# Designing a minibinder against a DinB-like protein

The target was a DinB-like domain-containing protein from unclassified candidate division Zixibacteria.

Target sequence: MSYRDQLLYMLRNNQQVMKKLIDDISEEESLERGQHGFNHIRWHLGHLLYAAGYSYSLLDEGYDEYKQYKEAFGGGSEIPEETSAYPSMVELREKMYDIHQRMIQAMEKTSDDVLIREVGEEDKKAPAWFTINFLSMHEFYHAGQITQICKILKRERPFG

Starting binder: MSDYKEFLSNLSNQLRINRKFVKEFGLKDLEKKMQKVIDFLEEISKNGGDLTDEELFEFDKEFEELFEKLQDAYVERNGIKF

Predicted complex (target, then binder):
């Protein structure tokens, strides 16, 4: 299986998993923090949108819309007590579905030369396919966090 | 339960693909840790996929440790942290 085929498999799988996980999550549920105050679902989705946008930018020069999410949702960002200025779950979900579709379409059409192009920061660079591979796993990791939060929320509610 | 079972099955497949890359990089300790998690996920799938809260907590801890090591390995190569 080529790197392109493996990446497409992972991207399509992540798209299906993510849509199923977040399609029905309400605005209120997305801000609930568990018993221990872990990052809520909306933070995880914003964080994933930021990372997915970066990954897509490796295949579409000039795309920089993901940068708007860095401060609110970047690694190590703090979760504010007041969330009225936060992007809504509807906005984040729609953007996530859009970026997934763009990424898969771009991966199907991009040349091998783009995939082997060295990308990174400062003196550290690796092929774009390497970074895309990691960020696909990163998405799966945070999908797992969303899954656990969803399971916790079902247990905190009356049965039946 | 289908959503959680599908998630775990997909994660197992993703880990197998990533393990091939980790193996190509020669990271034997990380490859062994990935295999441990893969084996755990396969046992869950074969046994009907029901986890106690304790088992789920232990899996979450193991996977979090694995992902942190994977992230460190990728950051070492490309300088990008998320």
């Amino acid at each position: 299986m080529s790197y392109r085929d493996q990446l497409l498999y992972m991207l399509r799988n992540n798209q299906q998993v993510m849509k199923k996980l977040i399609d029905d999550i309400s605005e209120e549920e997305s801000l609930e923090r568990g018993q221990h105050g872990f990052n809520h679902i909306r933070w995880h989705l914003g964080h994933l949108l930021y990372a997915a946008g970066y990954s897509y930018s490796l295949l579409d020069e000039g795309y920089d819309e993901y940068k708007q999410y860095k401060e609110a949702f970047g690694g190590g960002s703090e979760i504010p007590e007041e969330t009225s200025a936060y992007p809504s779950m509807v906005e984040l979900r729609e953007k996530m579905y859009d970026i997934h579709q763009r990424m898969i379409q771009a991966m199907e059409k991009t040349s091998d030369d783009v995939l082997i192009r060295e990308v990174g920061e400062e003196d550290k660079k690796a092929p774009a396919w390497f970074t895309i591979n990691f960020l696909s796993m990163h998405e799966f990791y945070h999908a797992g966090q969303i899954t656990q939060i969803c399971k916790i929320l079902k247990r905190e509610r009356p049965f039946g | 339960m289908s959503d959680y079972k599908e998630f775990l099955s997909n994660l197992s497949n993703q880990l197998r693909i990533n393990r091939k890359f980790v193996k190509e990089f020669g990271l034997k300790d990380l490859e062994k840790k990935m295999q441990k998690v893969i084996d755990f996920l396969e046992e869950i799938s074969k046994n009907g996929g029901d986890l106690t809260d304790e088992e789920l907590f232990e899996f979450d801890k193991e996977f979090e440790e694995l992902f942190e090591k994977l992230q460190d390995a990728y950051v070492e190569r490309n300088g990008i942290k998320f």

All structures and binding outcomes here were predicted by computer, and none was measured.

## Along helices 1 and 3

The first candidate, L15R/L70H, was a far poorer predicted binder than the starting design. Binder Leu15, in helix 1, had rested against target Met137, while binder Leu70, in helix 3, had only grazed target Phe134 and Met137. The candidate could not be placed reliably, so its contacts were unknown. Burying a charged arginine beside methionine was a plausible cost, although this pair alone could not separate the two changes.

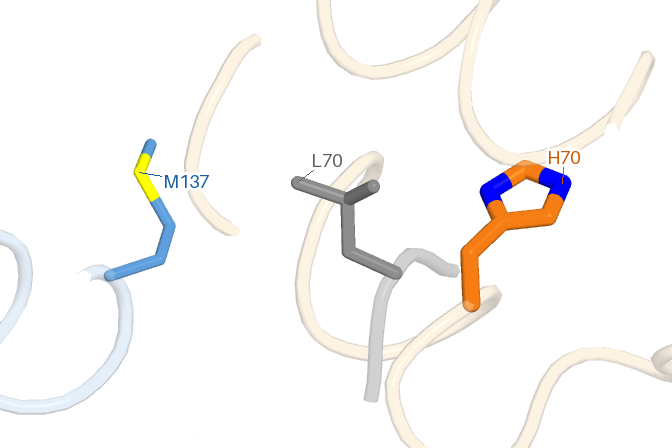
L70H near target Met137, with the candidate overlaid on the earlier pose, the old side chain in gray, the new in orange and the target residue in blue. Only one of the repeated predictions is pictured each time, with dashes for its possible hydrogen bonds; the discussion ignores those that don't recur across predictions.

F67M/Y74H, both in helix 3, came out level with the starting design in the prediction. Binder Met67 kept the phenylalanine's contacts with target Met137, His138 and Tyr141 but lost Phe134, which binder Leu70 now met more closely. Binder His74 still lay against target Phe130 and Phe134, and hydrogen-bonded to target Thr131 instead of Asn133. A salt bridge from binder Glu76 to target Lys124 disappeared. Gains and losses apparently balanced, and neither change was kept.

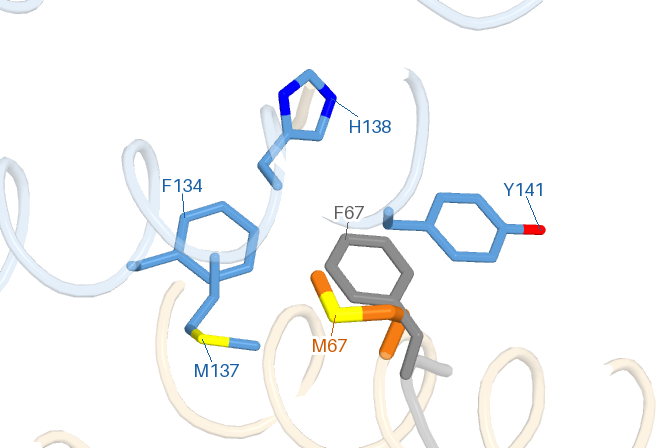
F67M beside target Phe134, Met137, His138 and Tyr141.

In helix 1, F7L/N13Q left predicted binding about the same and was set aside. Binder Phe7 had covered target Phe140, Ala143 and Gly144, whereas the smaller leucine touched target Val17 and Phe140. Binder Asn13 had hydrogen-bonded to target Tyr9, which the glutamine scarcely reached. This suggested that the bond was dispensable and that position 7 could accept another hydrophobic shape.

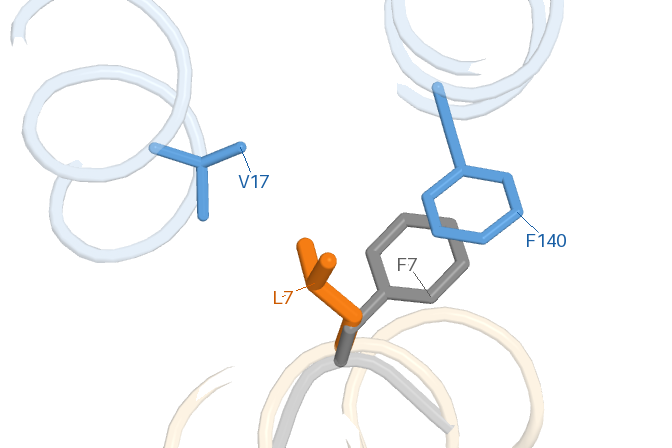
F7L near target Val17 and Phe140, with the old binder overlaid on the new pose.

The candidate F21Y/G79Y greatly underperformed the starting design in silico. Binder Phe21, in helix 1, had nestled among target Tyr3, Trp129 and Asn133, and binder Gly79, in the C-terminal loop, had brushed target Glu121 and Lys124. No dependable complex emerged. The added hydroxyl may have fitted poorly at position 21, or the loop may have needed glycine's small size and flexibility.

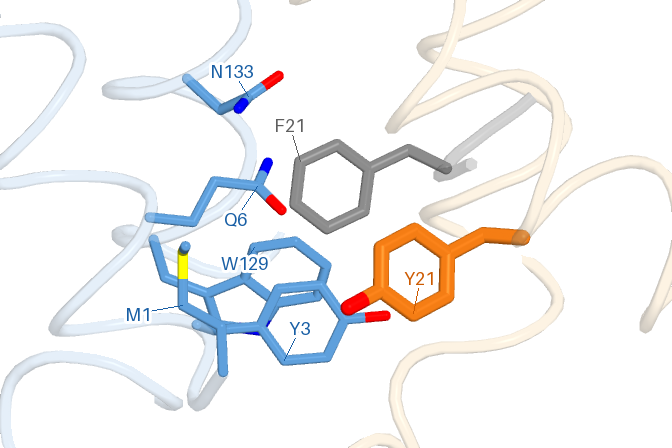
F21Y among target Tyr3, Gln6, Trp129 and Asn133.

## The ends of the binding face

With N78Q/I80Q, the binder was about as likely to bind as before, by the model. Binder Asn78, at the end of helix 3, had touched target Phe130 and hydrogen-bonded to Thr131; the longer glutamine bonded to target Tyr54 instead. In the loop, binder Gln80 gave up the isoleucine's contacts with target Tyr54 and Gly120, and binder Phe82 lost target His138. The new bond may have offset some lost packing. The starting design remained the best design so far.

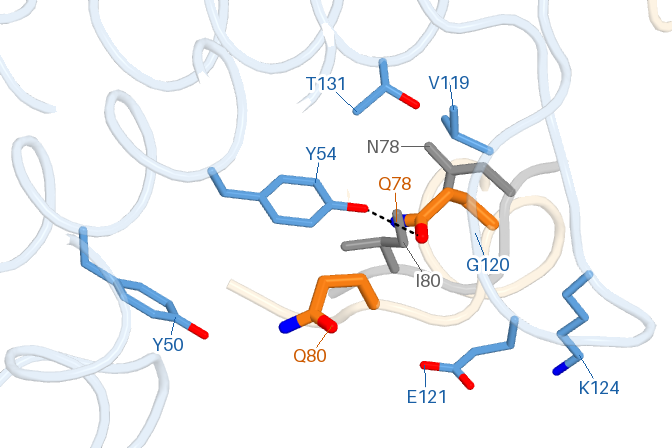
N78Q/I80Q with target residues including Tyr50, Tyr54, Gly120 and Thr131.

E6K/F21M, in helix 1, made no appreciable difference to predicted binding. Reversing the charge of binder Glu6 removed its salt bridge to target Lys20. Binder Met21 held on to target Trp129 and Asn133 but not Tyr3, while binder Arg77 gained a backbone hydrogen bond to target Lys125. Neither the salt bridge nor a ring at position 21 seemed essential, and the changes were not carried forward.

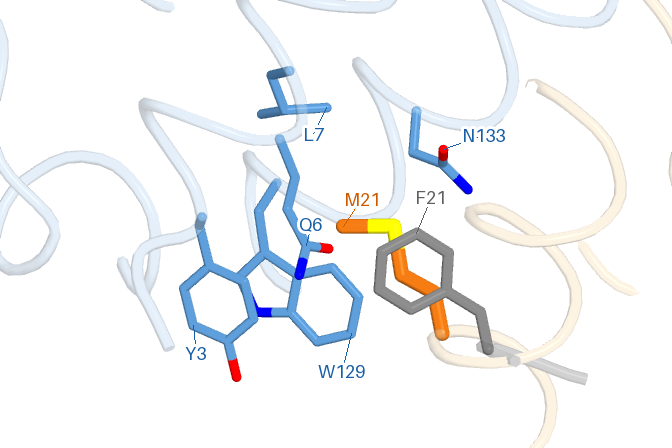
F21M beside target Tyr3, Gln6, Leu7, Trp129 and Asn133.

## The centre of the interface

N18M/F67E performed on a par with the starting design in silico and was not adopted. In helix 1, binder Met18 replaced a hydrogen bond to target Asn133 with packing and stayed against target Met137. Binder Glu67 retained target His138 and Tyr141 but lost Phe134 and Met137. Other contacts shifted in both directions, without clearly explaining why a charge was tolerated here.

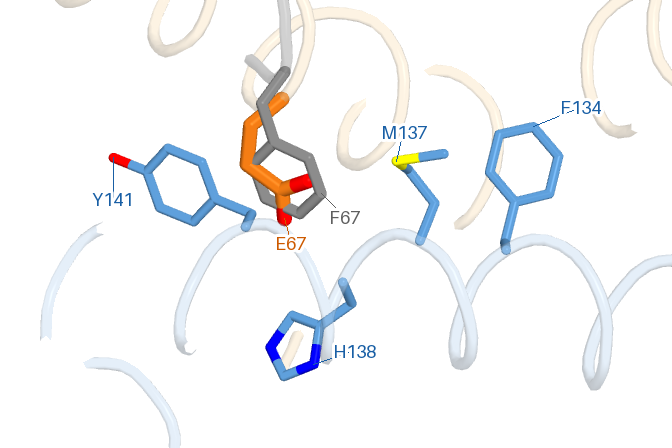
F67E facing target Phe134, Met137, His138 and Tyr141.

L70H on its own came out far ahead in the prediction and became the best design so far. Where leucine had hardly reached the target, binder His70 pressed against target Phe134, Met137 and Tyr141 and hydrogen-bonded to Tyr141. A flat ring with polar nitrogens probably suited this patch because it could both pack among aromatic residues and pair with a tyrosine hydroxyl. The result also pointed to L15R as the likely source of trouble in the first candidate.

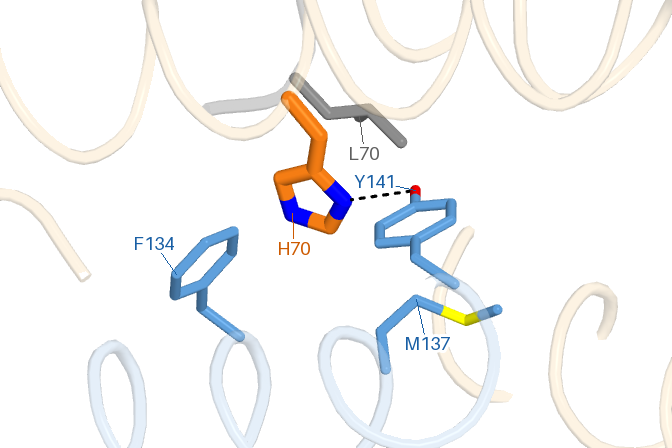
L70H among target Phe134, Met137 and Tyr141.

Made on the His70 design, Q14N was predicted to impair binding. Binder Gln14, in the middle of helix 1, had hydrogen-bonded to target Asn13, Ser136 and the backbone of Met10, while lying against Met10, Asn13 and Phe140. The asparagine bonded to target Asn13 and Asn14 and still touched Phe140, but lost Met10 and Ser136. Since both side chains end in an amide, the extra reach of glutamine was probably what mattered.

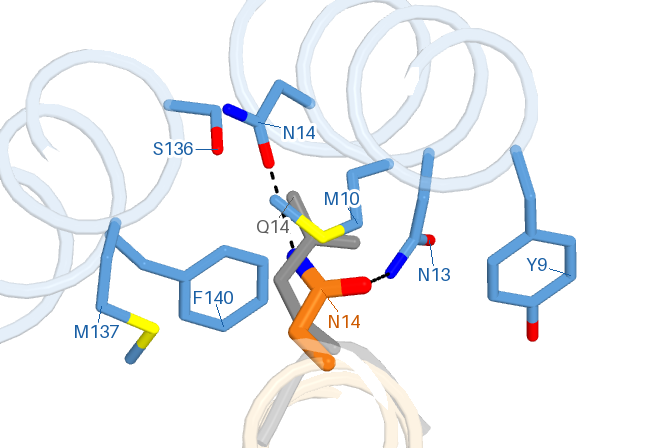
Q14N with target residues including Met10, Asn13, Asn14, Ser136 and Phe140.

F67M, now tried alone, gave a poorer predicted binder than the best design so far. Alongside His70, binder Phe67 had lain against target His138, Tyr141 and His142. Methionine kept Tyr141 but exchanged the histidines for target Gln145, and in helix 1 binder Phe7 lost target Val17 and Ala143. The same change had been tolerated together with Y74H in the starting design, so the ring's value appeared to depend on its neighbours.

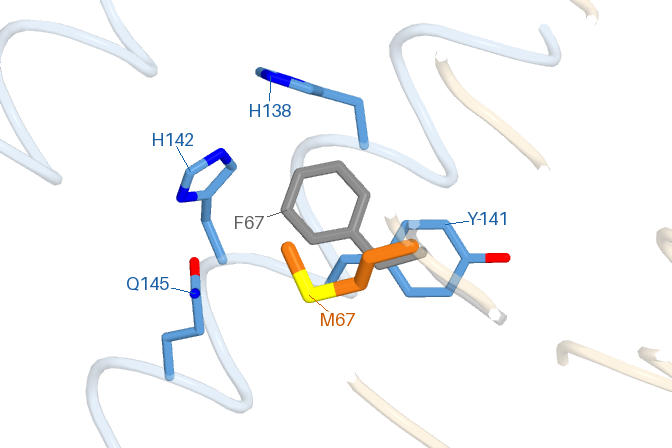
F67M near target His138, Tyr141, His142 and Gln145.

The pair K20E/F67I came out behind the His70 design in the prediction. Binder Lys20, in helix 1, had only skimmed target Gln6, and glutamate found no lasting partner. Binder Ile67 behaved like the methionine, touching target Tyr141 and Gln145 while leaving the histidines. That resemblance made position 67 the likelier cause, though F67I was not tested alone.

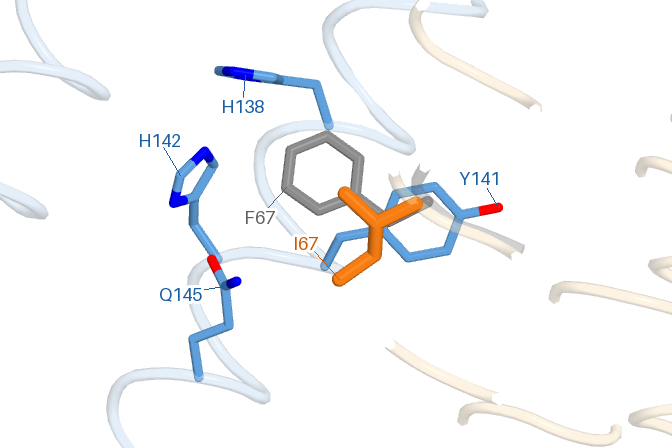
F67I near target His138, Tyr141, His142 and Gln145.

## Helix 1 and the C-terminal region

E24D, near the end of helix 1, was predicted neither to improve nor to impair binding. Like the glutamate, binder Asp24 touched and hydrogen-bonded to target Tyr3. In contrast to position 14, this site seemed to tolerate a side chain one carbon shorter. The His70 design stayed the best design so far.

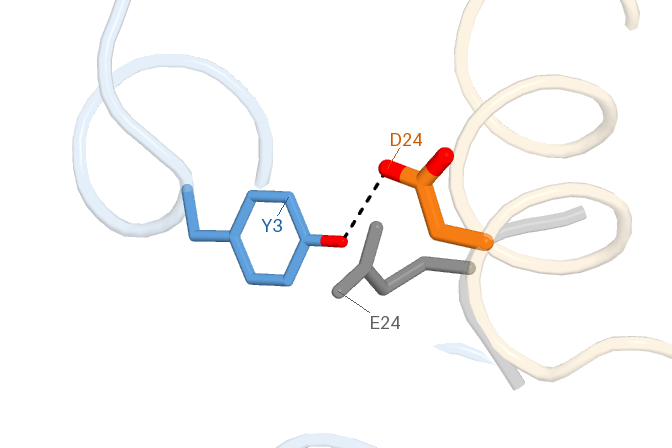
E24D beside target Tyr3.

D3K/F82G made the candidate far less likely to bind, by the model. Binder Asp3, early in helix 1, had made only glancing contact with target Lys20. The binder's terminal Phe82, however, had filled a pocket formed by target Tyr50, Ala51, Tyr54, Leu135 and His138. The new complex was too uncertain to interpret. Emptying that largely hydrophobic pocket was the more obvious explanation, but repulsion between the new lysine and target Lys20 could have contributed.

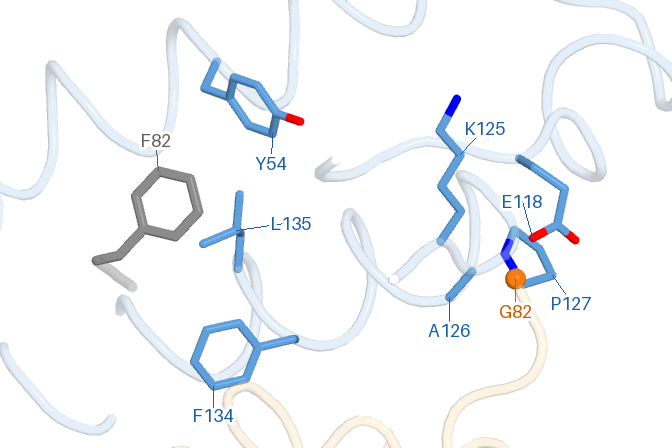
F82G overlaid on the earlier pose, with target residues including Tyr54, Phe134 and Leu135.

The F67Y/F82M candidate underperformed the best design so far in silico. Binder Tyr67 preserved the ring's packing and added hydrogen bonds to target His138 and His142. Binder Met82 stayed in the pocket and made a backbone hydrogen bond to target Gly75, but lost target His138. Binder Phe7 also slipped from target Val17 and Ala143. The extra hydrogen bonds may not have repaid a looser fit or the burial of a hydroxyl, and either change could have been responsible.

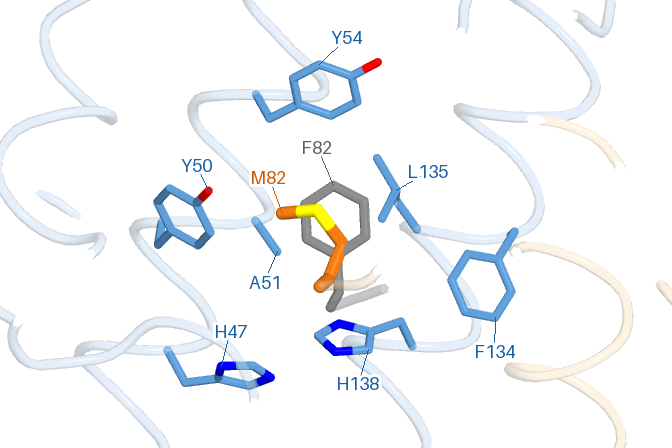
F82M among target residues including Tyr50, Ala51, Tyr54, Leu135 and His138.

N18S/R77K yielded a better predicted binder than the His70 design, and both changes were kept. The smaller binder Ser18 still hydrogen-bonded to target Asn133 and touched Met137, though it lost target Met10 and the bond to the Asn133 backbone. In helix 3, binder Lys77 stayed against target Phe130 without the arginine's backbone bond to target Lys125. Elsewhere, binder Gln14 gained contact with target Met137, and binder Glu24 with target Trp129. Serine may have let helix 1 settle more closely, but neither change was isolated, and their own contacts did not explain the gain.

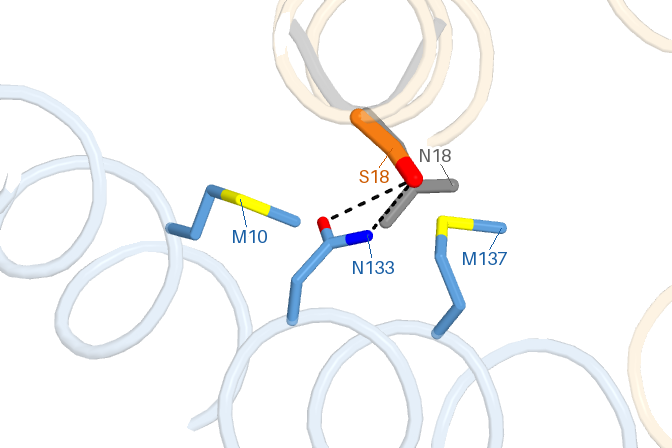
N18S beside target Met10, Asn133 and Met137.

## The whole interface

The best design overall carried N18S/L70H/R77K. It was a far better predicted binder than the starting design, and its interface was modelled with confidence.

Final binder: MSDYKEFLSNLSNQLRISRKFVKEFGLKDLEKKMQKVIDFLEEISKNGGDLTDEELFEFDKEFEELFEKHQDAYVEKNGIKF

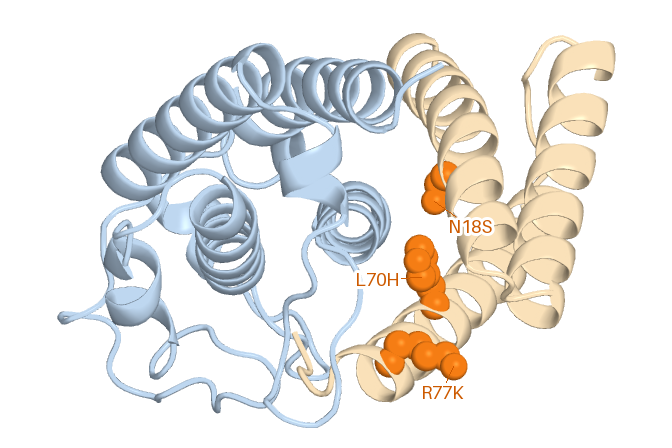
The final complex, with the target in pale blue, the binder in pale orange and the side chains changed by N18S/L70H/R77K as orange spheres.

The predictions favored a binder that covered the target's hydrophobic stretch of Phe130, Phe134, Met137, Phe140 and Tyr141 while satisfying nearby polar groups. Single changes gave the clearest evidence: histidine at binder position 70 to pack and bond with target Tyr141, phenylalanine beside it at 67 to reach target His138 and His142, and the long amide of glutamine at 14. Serine at binder position 18 and lysine at 77 were favored as a pair. Contacts and paired changes also supported hydrophobic side chains at binder positions 7, 15 and 21, a ring at 74, and phenylalanine at 82 in the pocket by target Tyr54.

The predictions argued against shortening binder Gln14 or, once His70 was present, making position 67 aliphatic. Arginine at 15 was strongly suspect, and the pairs F21Y/G79Y, D3K/F82G and, less severely, F67Y/F82M were also disfavored. Binder positions 6, 13, 24, 78 and 80 appeared more forgiving of the changes tried.